Redesigning a nanobody against 8-oxo-dGTP diphosphatase

The target was 8-oxo-dGTP diphosphatase from Alteromonadales.

Target sequence: MQQQTISIAIVRNHHEQFLISRRQAGQHLAGKWEFPGGKVENGETTENAMIRELKEEVGLTAIDYQLFDALDFQYDELHLSLHFYLVTTFAYDAVAQEGQVIKWVSGAELTEYDFPKANMSVIRRLL

Starting nanobody, numbered sequentially along the chain: DVQLVESGGGLVQPGGSLRLSCAASESIFSLYPMAWYRQGPGEQRELVAVISGSGSTFYADSVKGRFTISRDNAKNMVYLLMSNLRPEDTAVYYCNRMRGDPWGQGTQVTVSS

Co-folded model of the target and the binder:
């Protein structure tokens, strides 16, 4: 069984909007959306991975955050361990740094975007 | 909108210290992160430090280790203690809630020998 740990930043601004992104090629294609995040590296905590990925992907520095949810998802031969952090205070403005599309969306709008199934249970709890 | 008034600026020699103050007019002050920004001559306004409602802090790399942000929620005050000042710290300093509020007049800090 393969094991992979992923840290995810659910960033909420002072307007109660959430930062979402889409990495897929084709700026006009409808694709799945996601929160910033990535693989936890060897010797790295899930917390530090969240902080690192948020800065790398969108240029934000997390200041206040807390673990919001942790999920295990079994997927053929892959076991995903997902750690979702809610980030409520952060420095700088979000800027796409990896060629992705980014948006700030309200909680009501989140349900209108196509997210991976693993994220949907977290989104329902967030709202 | 909240009214924010900066004070405490002045002329200081390199290596000196100043303490800036930010007074807020709103009783809900403690609910918001507060930040100091600065704008040097001909420059864009830049973030200097943040203090969250819970007390967590952030400092820009250029000031880390030299500046300390703090707040007194009972008095609706935010402070910026600036130590080991350098000529490049010369700027107008502003405080703000990080919510798009109108900027105040700021307070001028000039570091010159």
């Amino acid at each position: 069984m393969q094991q992979q740990t992923i840290s995810i930043a659910i960033v909420r601004n002072h307007h109660e909007q959430f930062l979402i992104s889409r990495r897929q090629a084709g700026q006009h294609l409808a694709g799945k959306w996601e929160f910033p995040g990535g693989k936890v590296e060897n010797g790295e905590t899930t917390e530090n991975a969240m902080i690192r990925e948020l800065k790398e992907e969108v240029g934000l520095t997390a200041i206040d955050y807390q673990l919001f949810d942790a999920l295990d998802f079994q997927y053929d031969e892959l076991h995903l361990s997902l750690h979702f952090y809610l980030v409520t205070t952060f420095a700088y403005d979000a800027v796409a740094q990896e060629g992705q599309v980014i948006k700030w969306v309200s909680g009501a709008e989140l349900t209108e975007y196509d997210f991976p199934k693993a994220n949907m249970s977290v989104i329902r709890r967030l709202l | 909108d909240v009214q924010l008034v900066e004070s405490g600026g002045g002329l200081v020699q390199p290596g000196g210290s100043l303490r800036l103050s930010c007074a807020a007019s709103e009783s809900i002050f403690s609910l918001y992160p507060m930040a100091w920004y600065r704008q040097g001559p001909g420059e864009q306004r830049e973030l200097v430090a943040v203090i969250s409602g819970s007390g967590s802090t952030f400092y820009a790399d250029s000031v880390k280790g030299r500046f300390t942000i703090s707040r007194d929620n009972a008095k609706n005050m935010v402070y910026l203690l600036m130590s080991n000042l350098r000529p490049e710290d010369t700027a107008v300093y502003y405080c703000n809630r990080m919510r798009g509020d109108p900027w105040g007049q700021g307070t001028q800090v000039t570091v010159s020998s």

All structures and binding effects described here were computed, not measured.

The first trial made four substitutions in the nanobody's CDR2: V50I, S52R, S56H and F58N. The result was a large predicted loss, and the starting design remained the incumbent, the best design so far. In that design, Val50 and Ser56 rested against the target's Ile63, Ser52 and Ser56 hydrogen-bonded to its Asp64, and Phe58 covered a target patch of Thr61, Ile63, Ala91 and Tyr92. The variant could not be placed reliably, and with so much altered, no single substitution could be blamed.

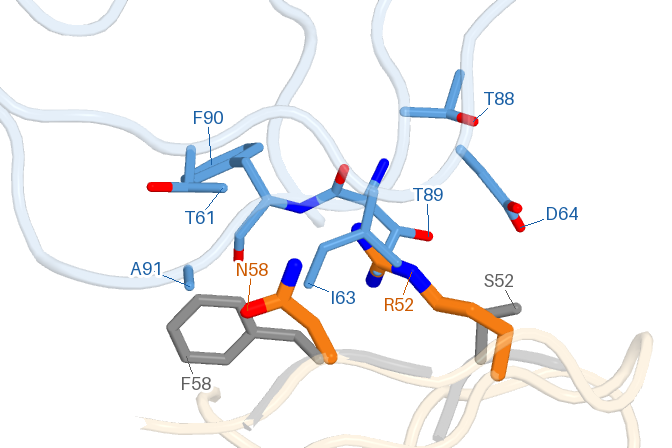
S52R and F58N overlaid on the earlier pose near target Thr61, Ile63, Asp64 and Thr89, with old side chains in gray, new ones in orange and target residues in blue. These views use one predicted model apiece and draw its polar contacts as dashes; some don't hold up in repeat predictions, and the text doesn't count them.

Trial 2 combined S54G and S56A, and predicted binding was essentially unchanged. Both serines had hydrogen-bonded to the target's Asp64. Without those hydroxyls, Gly54 made no lasting contact and Ala56 only grazed target Ile63. The two bonds therefore seemed dispensable, perhaps because the binder's Ser52 was still available to the same carboxylate. The incumbent was kept.

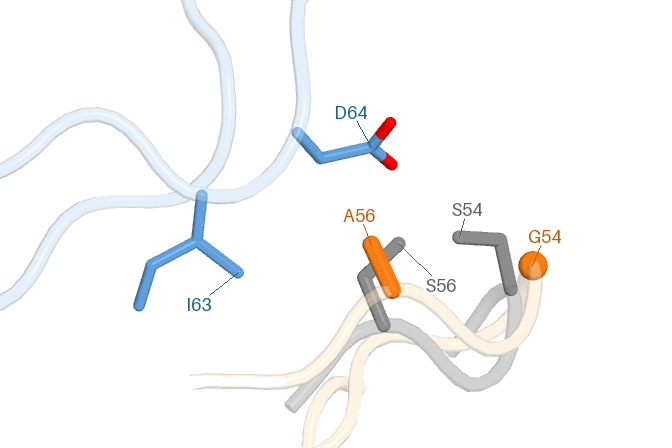
S54G and S56A beside target Ile63 and Asp64.

In trial 3, F58M alone brought a predicted loss and was dropped. Methionine still lay against the target's Ile63, Ala91 and Tyr92, but it gave up the contact that phenylalanine had made with Thr61. Both side chains are hydrophobic, so shape was the likely difference: a flat, rigid ring may cover this patch better than a thin, flexible chain.

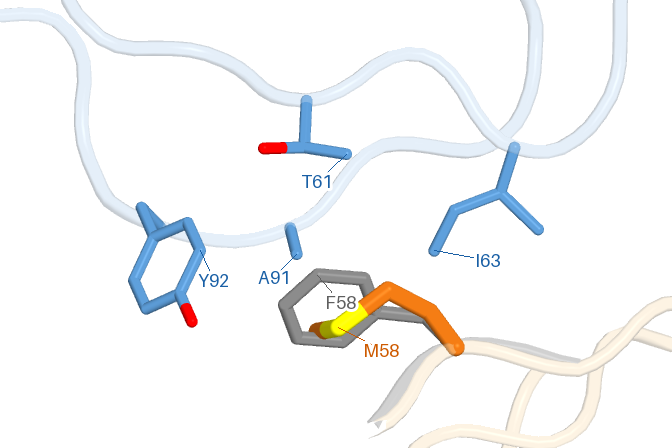
F58M with target Thr61, Ile63, Ala91 and Tyr92.

Trial 4 tested S52Q, which caused a large predicted loss. The binder's Ser52 had nestled against target Asp64 and Thr89 while hydrogen-bonding to the aspartate. Glutamine can also donate hydrogen bonds, yet the variant had no dependable binding pose. Its amide sits much farther from the backbone than a serine hydroxyl does, and probably could not fit the same space.

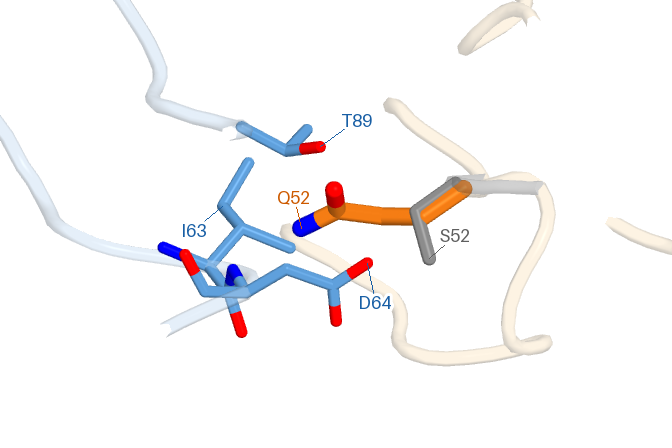
S52Q superimposed on the earlier pose, with target Ile63, Asp64 and Thr89.

S52R, S54D, S56I and T57G came together in trial 5, for a large predicted loss. All three binder serines that bonded to target Asp64 were replaced, along with a threonine that only brushed target Ile63, and no convincing complex emerged. Arginine may have crowded position 52, and the new Asp54 may have repelled the target's carboxylate, but the trial did not separate these effects.

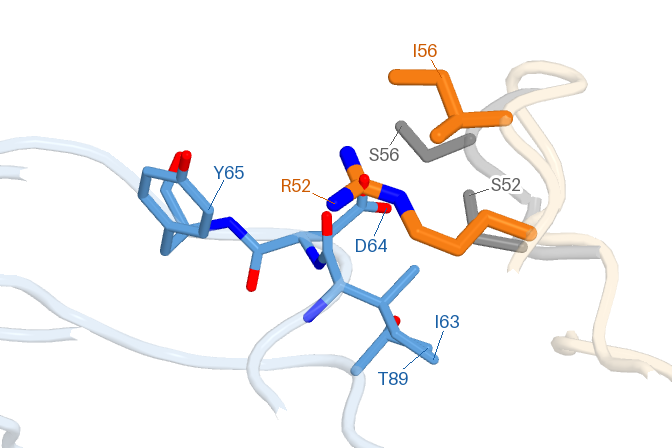
S52R and S56I laid over the earlier pose, near target Ile63, Asp64, Tyr65 and Thr89.

Trial 6 paired S54K in CDR2 with D101E in CDR3 and produced a predicted gain, making this variant the incumbent. Position 54 traded its hydrogen bond to target Asp64 for glancing contacts with Asp64 and Gln66. Position 101 had no persistent contact before or after. A positive lysine near a negative aspartate offers a plausible explanation, since charges attract without a direct bond, although neither substitution was tested alone.

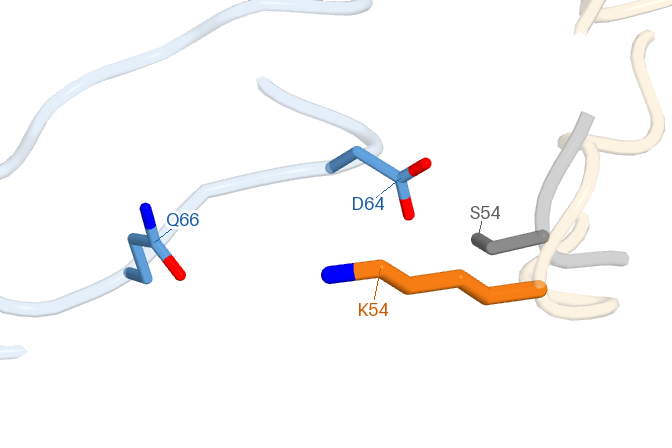
S54K next to target Asp64 and Gln66.

With F58L and R99Y, trial 7 gave a predicted loss. In CDR3, Tyr99 kept the arginine's contact with target His14, and added both packing against Phe90 and a hydrogen bond to that residue's backbone. Leu58, however, reached only Thr61 and Ile63 on the target, losing Ala91 and Tyr92, and the binder's framework Leu47 also lost its contact with Ala91. The thinner hydrophobic cover apparently outweighed anything the tyrosine offered. Neither substitution was kept.

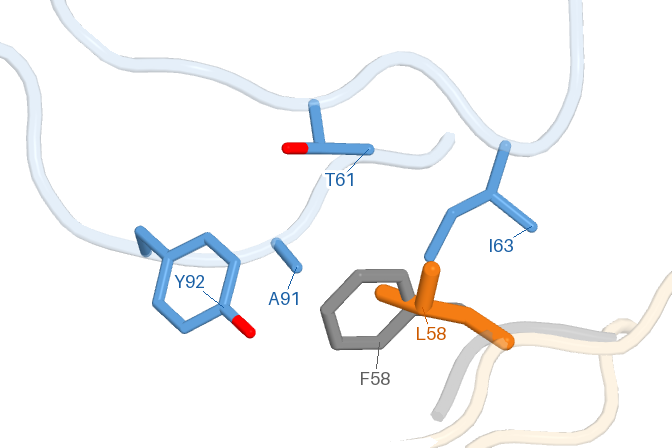
F58L among target Thr61, Ile63, Ala91 and Tyr92.

Trial 8 introduced V50A, S52R, G53R and F58W. The predicted loss was large, and the variant's placement was uncertain. The substitutions shortened a side chain that had touched target Ile63, removed the Ser52 bond to target Asp64, enlarged the ring at position 58 and put arginine at a glycine with no stable contact. Extra positive charge near the aspartate was evidently not enough to offset such reshaping.

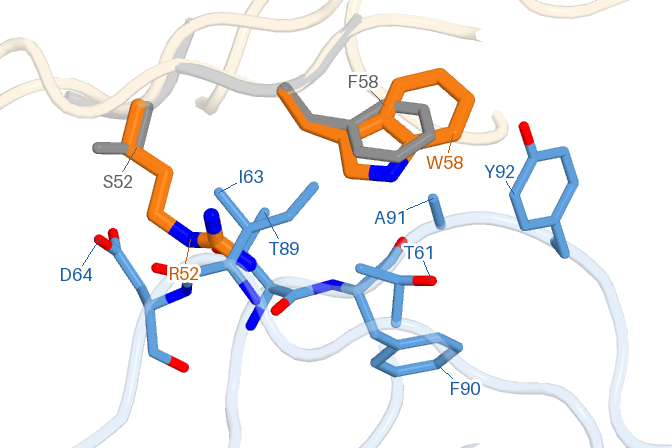
F58W and S52R mapped onto the earlier pose, with target residues including Ile63, Asp64, Ala91 and Tyr92.

In trial 9, S52A, G53V, S56L and F58R led to a large predicted loss. No trustworthy pose was found, so only the old contacts offer clues. Alanine and leucine could not replace the serine hydrogen bonds to target Asp64, and arginine brought a charge to the largely nonpolar patch under the binder's Phe58. Both halves of the interface probably suffered.

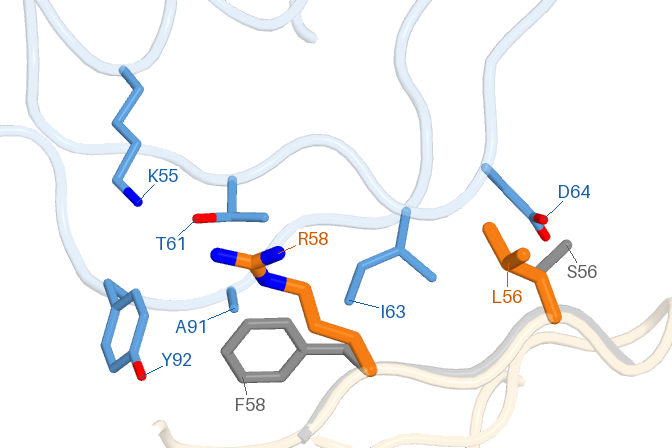
F58R and S56L overlaid on the earlier pose, near target Lys55, Thr61, Ile63, Asp64, Ala91 and Tyr92.

Trial 10 combined V50L, S52T, M98S and R99A, and it too ended in a large predicted loss. In the incumbent, Val50 leaned on target Ile63, Ser52 bonded to Asp64, Met98 skimmed His14 and Phe90, and Arg99 lay against His14. The variant had no well-defined pose. Threonine retains a hydroxyl, so keeping that group at position 52 was insufficient here, though the other substitutions could have done the damage.

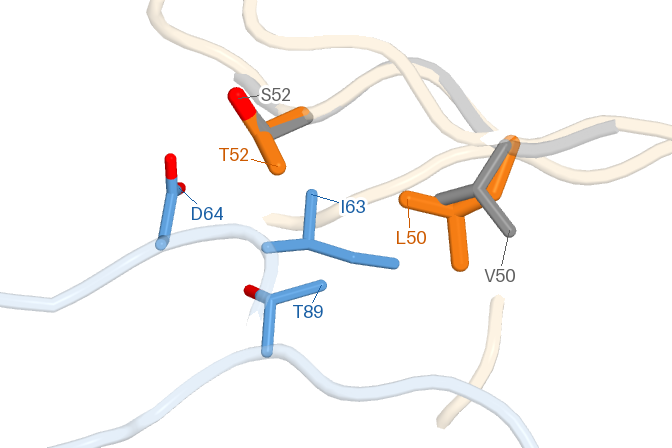
S52T and V50L placed on the earlier pose, beside target Ile63, Asp64 and Thr89.

S56N, the only substitution in trial 11, yielded a predicted gain and joined S54K and D101E in the incumbent. Like the serine, Asn56 touched target Ile63 and hydrogen-bonded to Asp64, but it also formed a hydrogen bond to the Ile63 backbone. Asparagine reaches slightly farther and has separate donor and acceptor groups, which probably let it engage this target strand more fully.

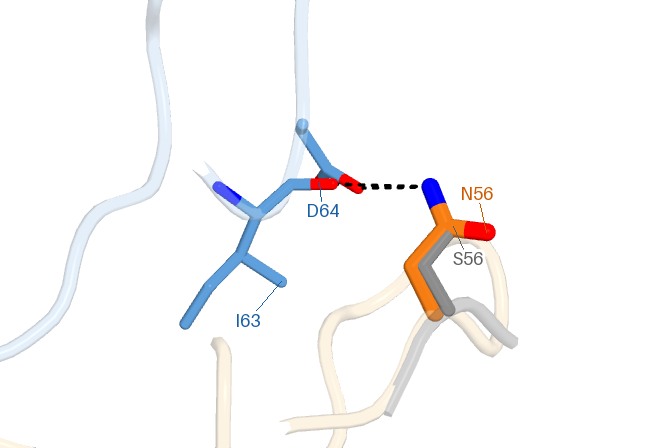
S56N with target Ile63 and Asp64.

Trial 12 changed CDR1 with L31G and Y32N, and CDR3 with M98L and R99H. A predicted gain followed, and all four were carried forward. Whereas Arg99 had rested on target His14, His99 sat against Phe90 and hydrogen-bonded to the backbone of Tyr92. The light contacts of position 98 shifted from target His14 and Phe90 to Thr89 and Phe90, and neither CDR1 position made a consistent contact before or after.

The histidine's new interactions are a tempting explanation, but they cannot take sole credit. Meanwhile, the binder's Asn56 lost both its packing and its backbone bond with target Ile63, so the design advanced despite giving up the bond it had just acquired.

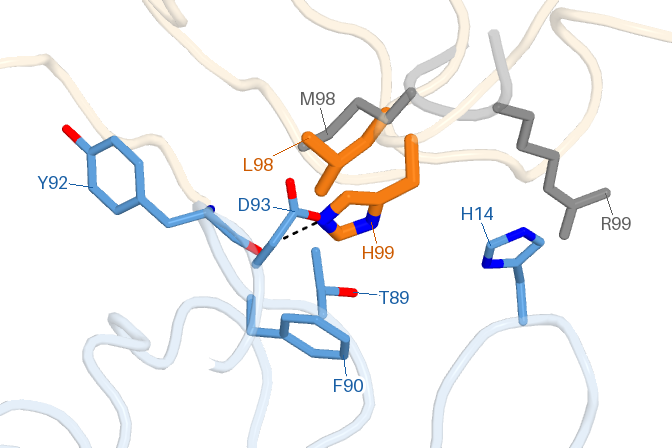
R99H and M98L with target His14, Thr89, Phe90, Tyr92 and Asp93.

Trial 13, S52Y with F58H, registered a large predicted loss. The nanobody could no longer be positioned with confidence. Tyrosine carries its hydroxyl at the end of a bulky ring, making it an unlikely stand-in for the serine bonded to target Asp64. Histidine is aromatic, but smaller and more polar than phenylalanine, and may have suited the patch around target Ile63 less well.

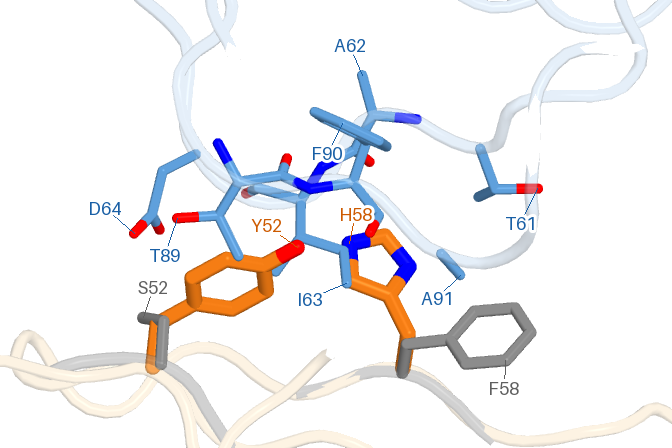
F58H and S52Y superimposed on the earlier pose, with target residues including Thr61, Ile63, Asp64 and Ala91.

K54R, in trial 14, made no appreciable difference to predicted binding, and the incumbent kept its lysine. Either side chain lay against target Asp64. Both are long and positively charged, which may be all this position needed to maintain the interaction.

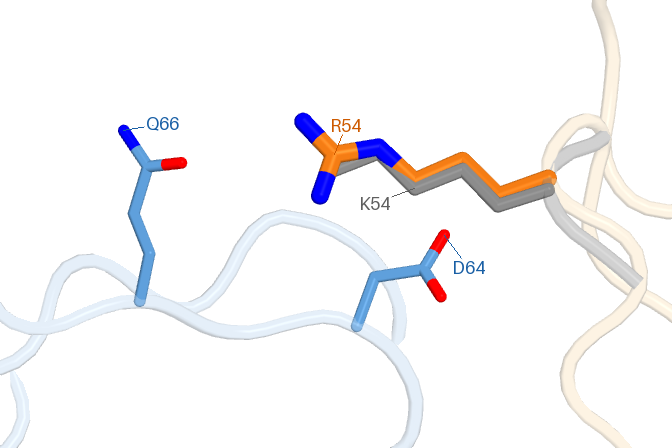
K54R beside target Asp64 and Gln66.

Trial 15 brought together S52T, K54R, F58V and L98V, at a large predicted loss and with no reliable pose. K54R had been neutral alone, and Leu98 had only brushed target Thr89 and Phe90, so suspicion fell mainly on the other two. Valine is probably too short to span the target surface from Thr61 to Tyr92, and threonine's extra methyl may have disturbed the bond to Asp64.

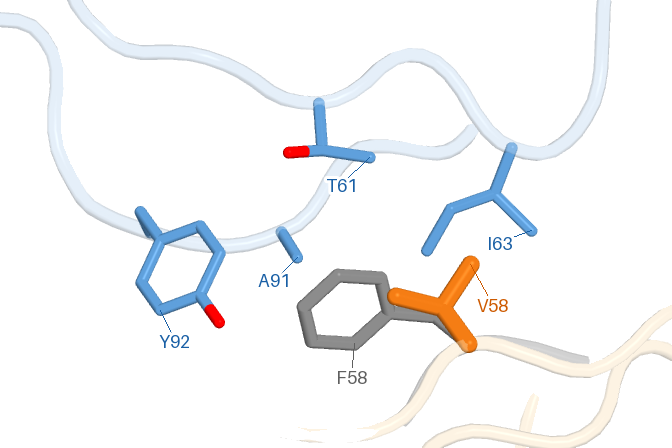
F58V with target Thr61, Ile63, Ala91 and Tyr92.

For S52F alone, trial 16 returned a large predicted loss. Phenylalanine removed the hydroxyl that bonded to target Asp64 and put a large nonpolar ring in its place, leaving no credible pose. As with glutamine, changing this one residue was enough. That both a polar and a nonpolar replacement failed suggested a need for serine's small size or its exact bonding geometry.

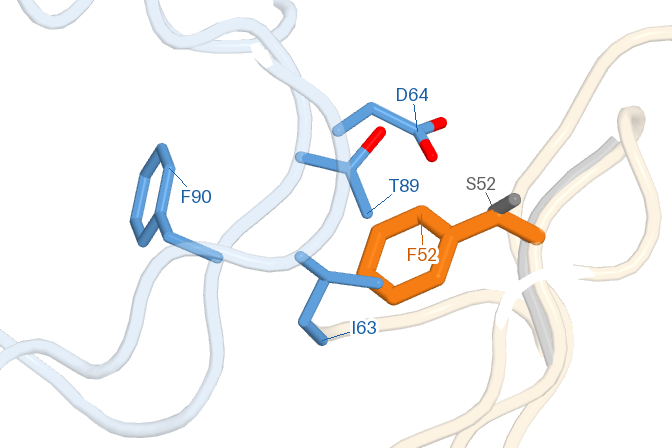
S52F laid over the earlier pose, near target Ile63, Asp64, Thr89 and Phe90.

Trial 17 paired S52H with L98F, and the outcome was a large predicted loss. This time the modelled nanobody adopted a different pose. In place of the serine's bond to Asp64, His52 hydrogen-bonded to target Asp72 and His83 and pressed against both, as well as Ser81. Phe98 lay along target Leu67, Phe68, Asp69 and Ala70, rather than near Thr89 and Phe90. These new contacts belonged to another arrangement and apparently did not compensate for leaving the original one.

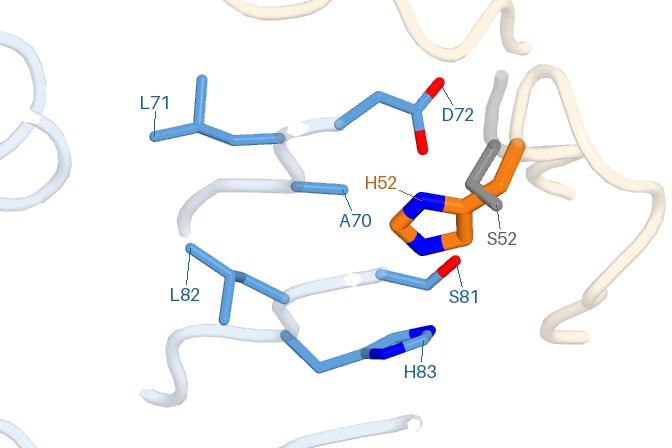
S52H with the old binder laid onto the new pose, near target residues including Asp72, Ser81 and His83.

In trial 18, F58N by itself incurred a large predicted loss. Asn58 held on to target Ile63 but lost Thr61, Ala91 and Tyr92. A short polar amide seemed a poor match for this broad patch, consistent with the milder loss from methionine, which had preserved more of the packing.

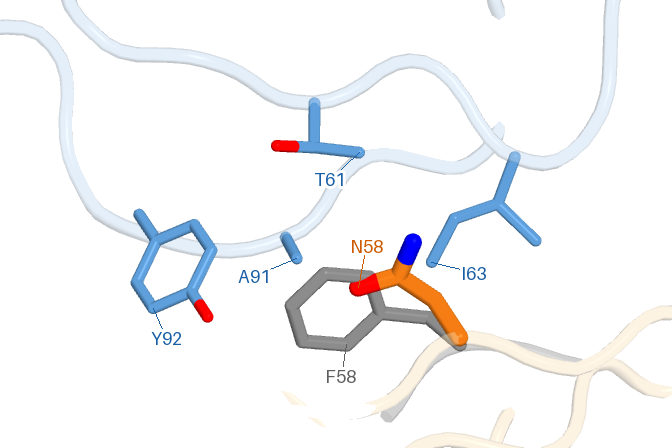
F58N alongside target Thr61, Ile63, Ala91 and Tyr92.

The best design overall was the incumbent from trial 12, a large predicted gain over the start, with a confidently modelled interface. It carried L31G, Y32N, S54K, S56N, M98L, R99H and D101E.

Final sequence: DVQLVESGGGLVQPGGSLRLSCAASESIFSGNPMAWYRQGPGEQRELVAVISGKGNTFYADSVKGRFTISRDNAKNMVYLLMSNLRPEDTAVYYCNRLHGEPWGQGTQVTVSS

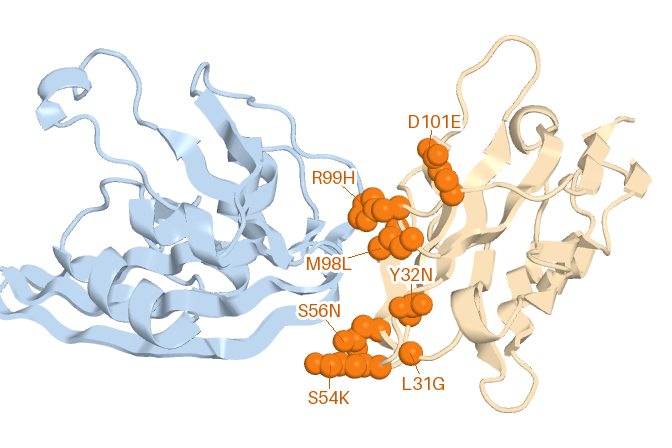
The whole final complex, with the target in pale blue, the binder in pale orange and the side chains that differ from the start as orange spheres.

Against this target, the predictions favored a binder built around Ser52 and Phe58. Position 52 did best as a small hydrogen-bond donor to target Asp64, and every variant that replaced the serine suffered a large predicted loss. Position 58 did best as a flat hydrophobic ring across target Thr61, Ile63, Ala91 and Tyr92. Nonpolar binder residues surrounded these anchors, with Pro33 on target Thr89, Leu47 on Ala91 and Tyr92, and Val50 on Ile63, although their individual contributions were not tested.

Nearby positions had more freedom. The predictions favored asparagine at binder position 56 and accepted lysine or arginine at 54, all facing target Asp64. Histidine at 99, against target Phe90 and the Tyr92 backbone, was favored as part of a group of substitutions. What they argued against was bulk at 52, smaller or more polar side chains at 58, and broad rewrites of CDR2 that removed either anchor.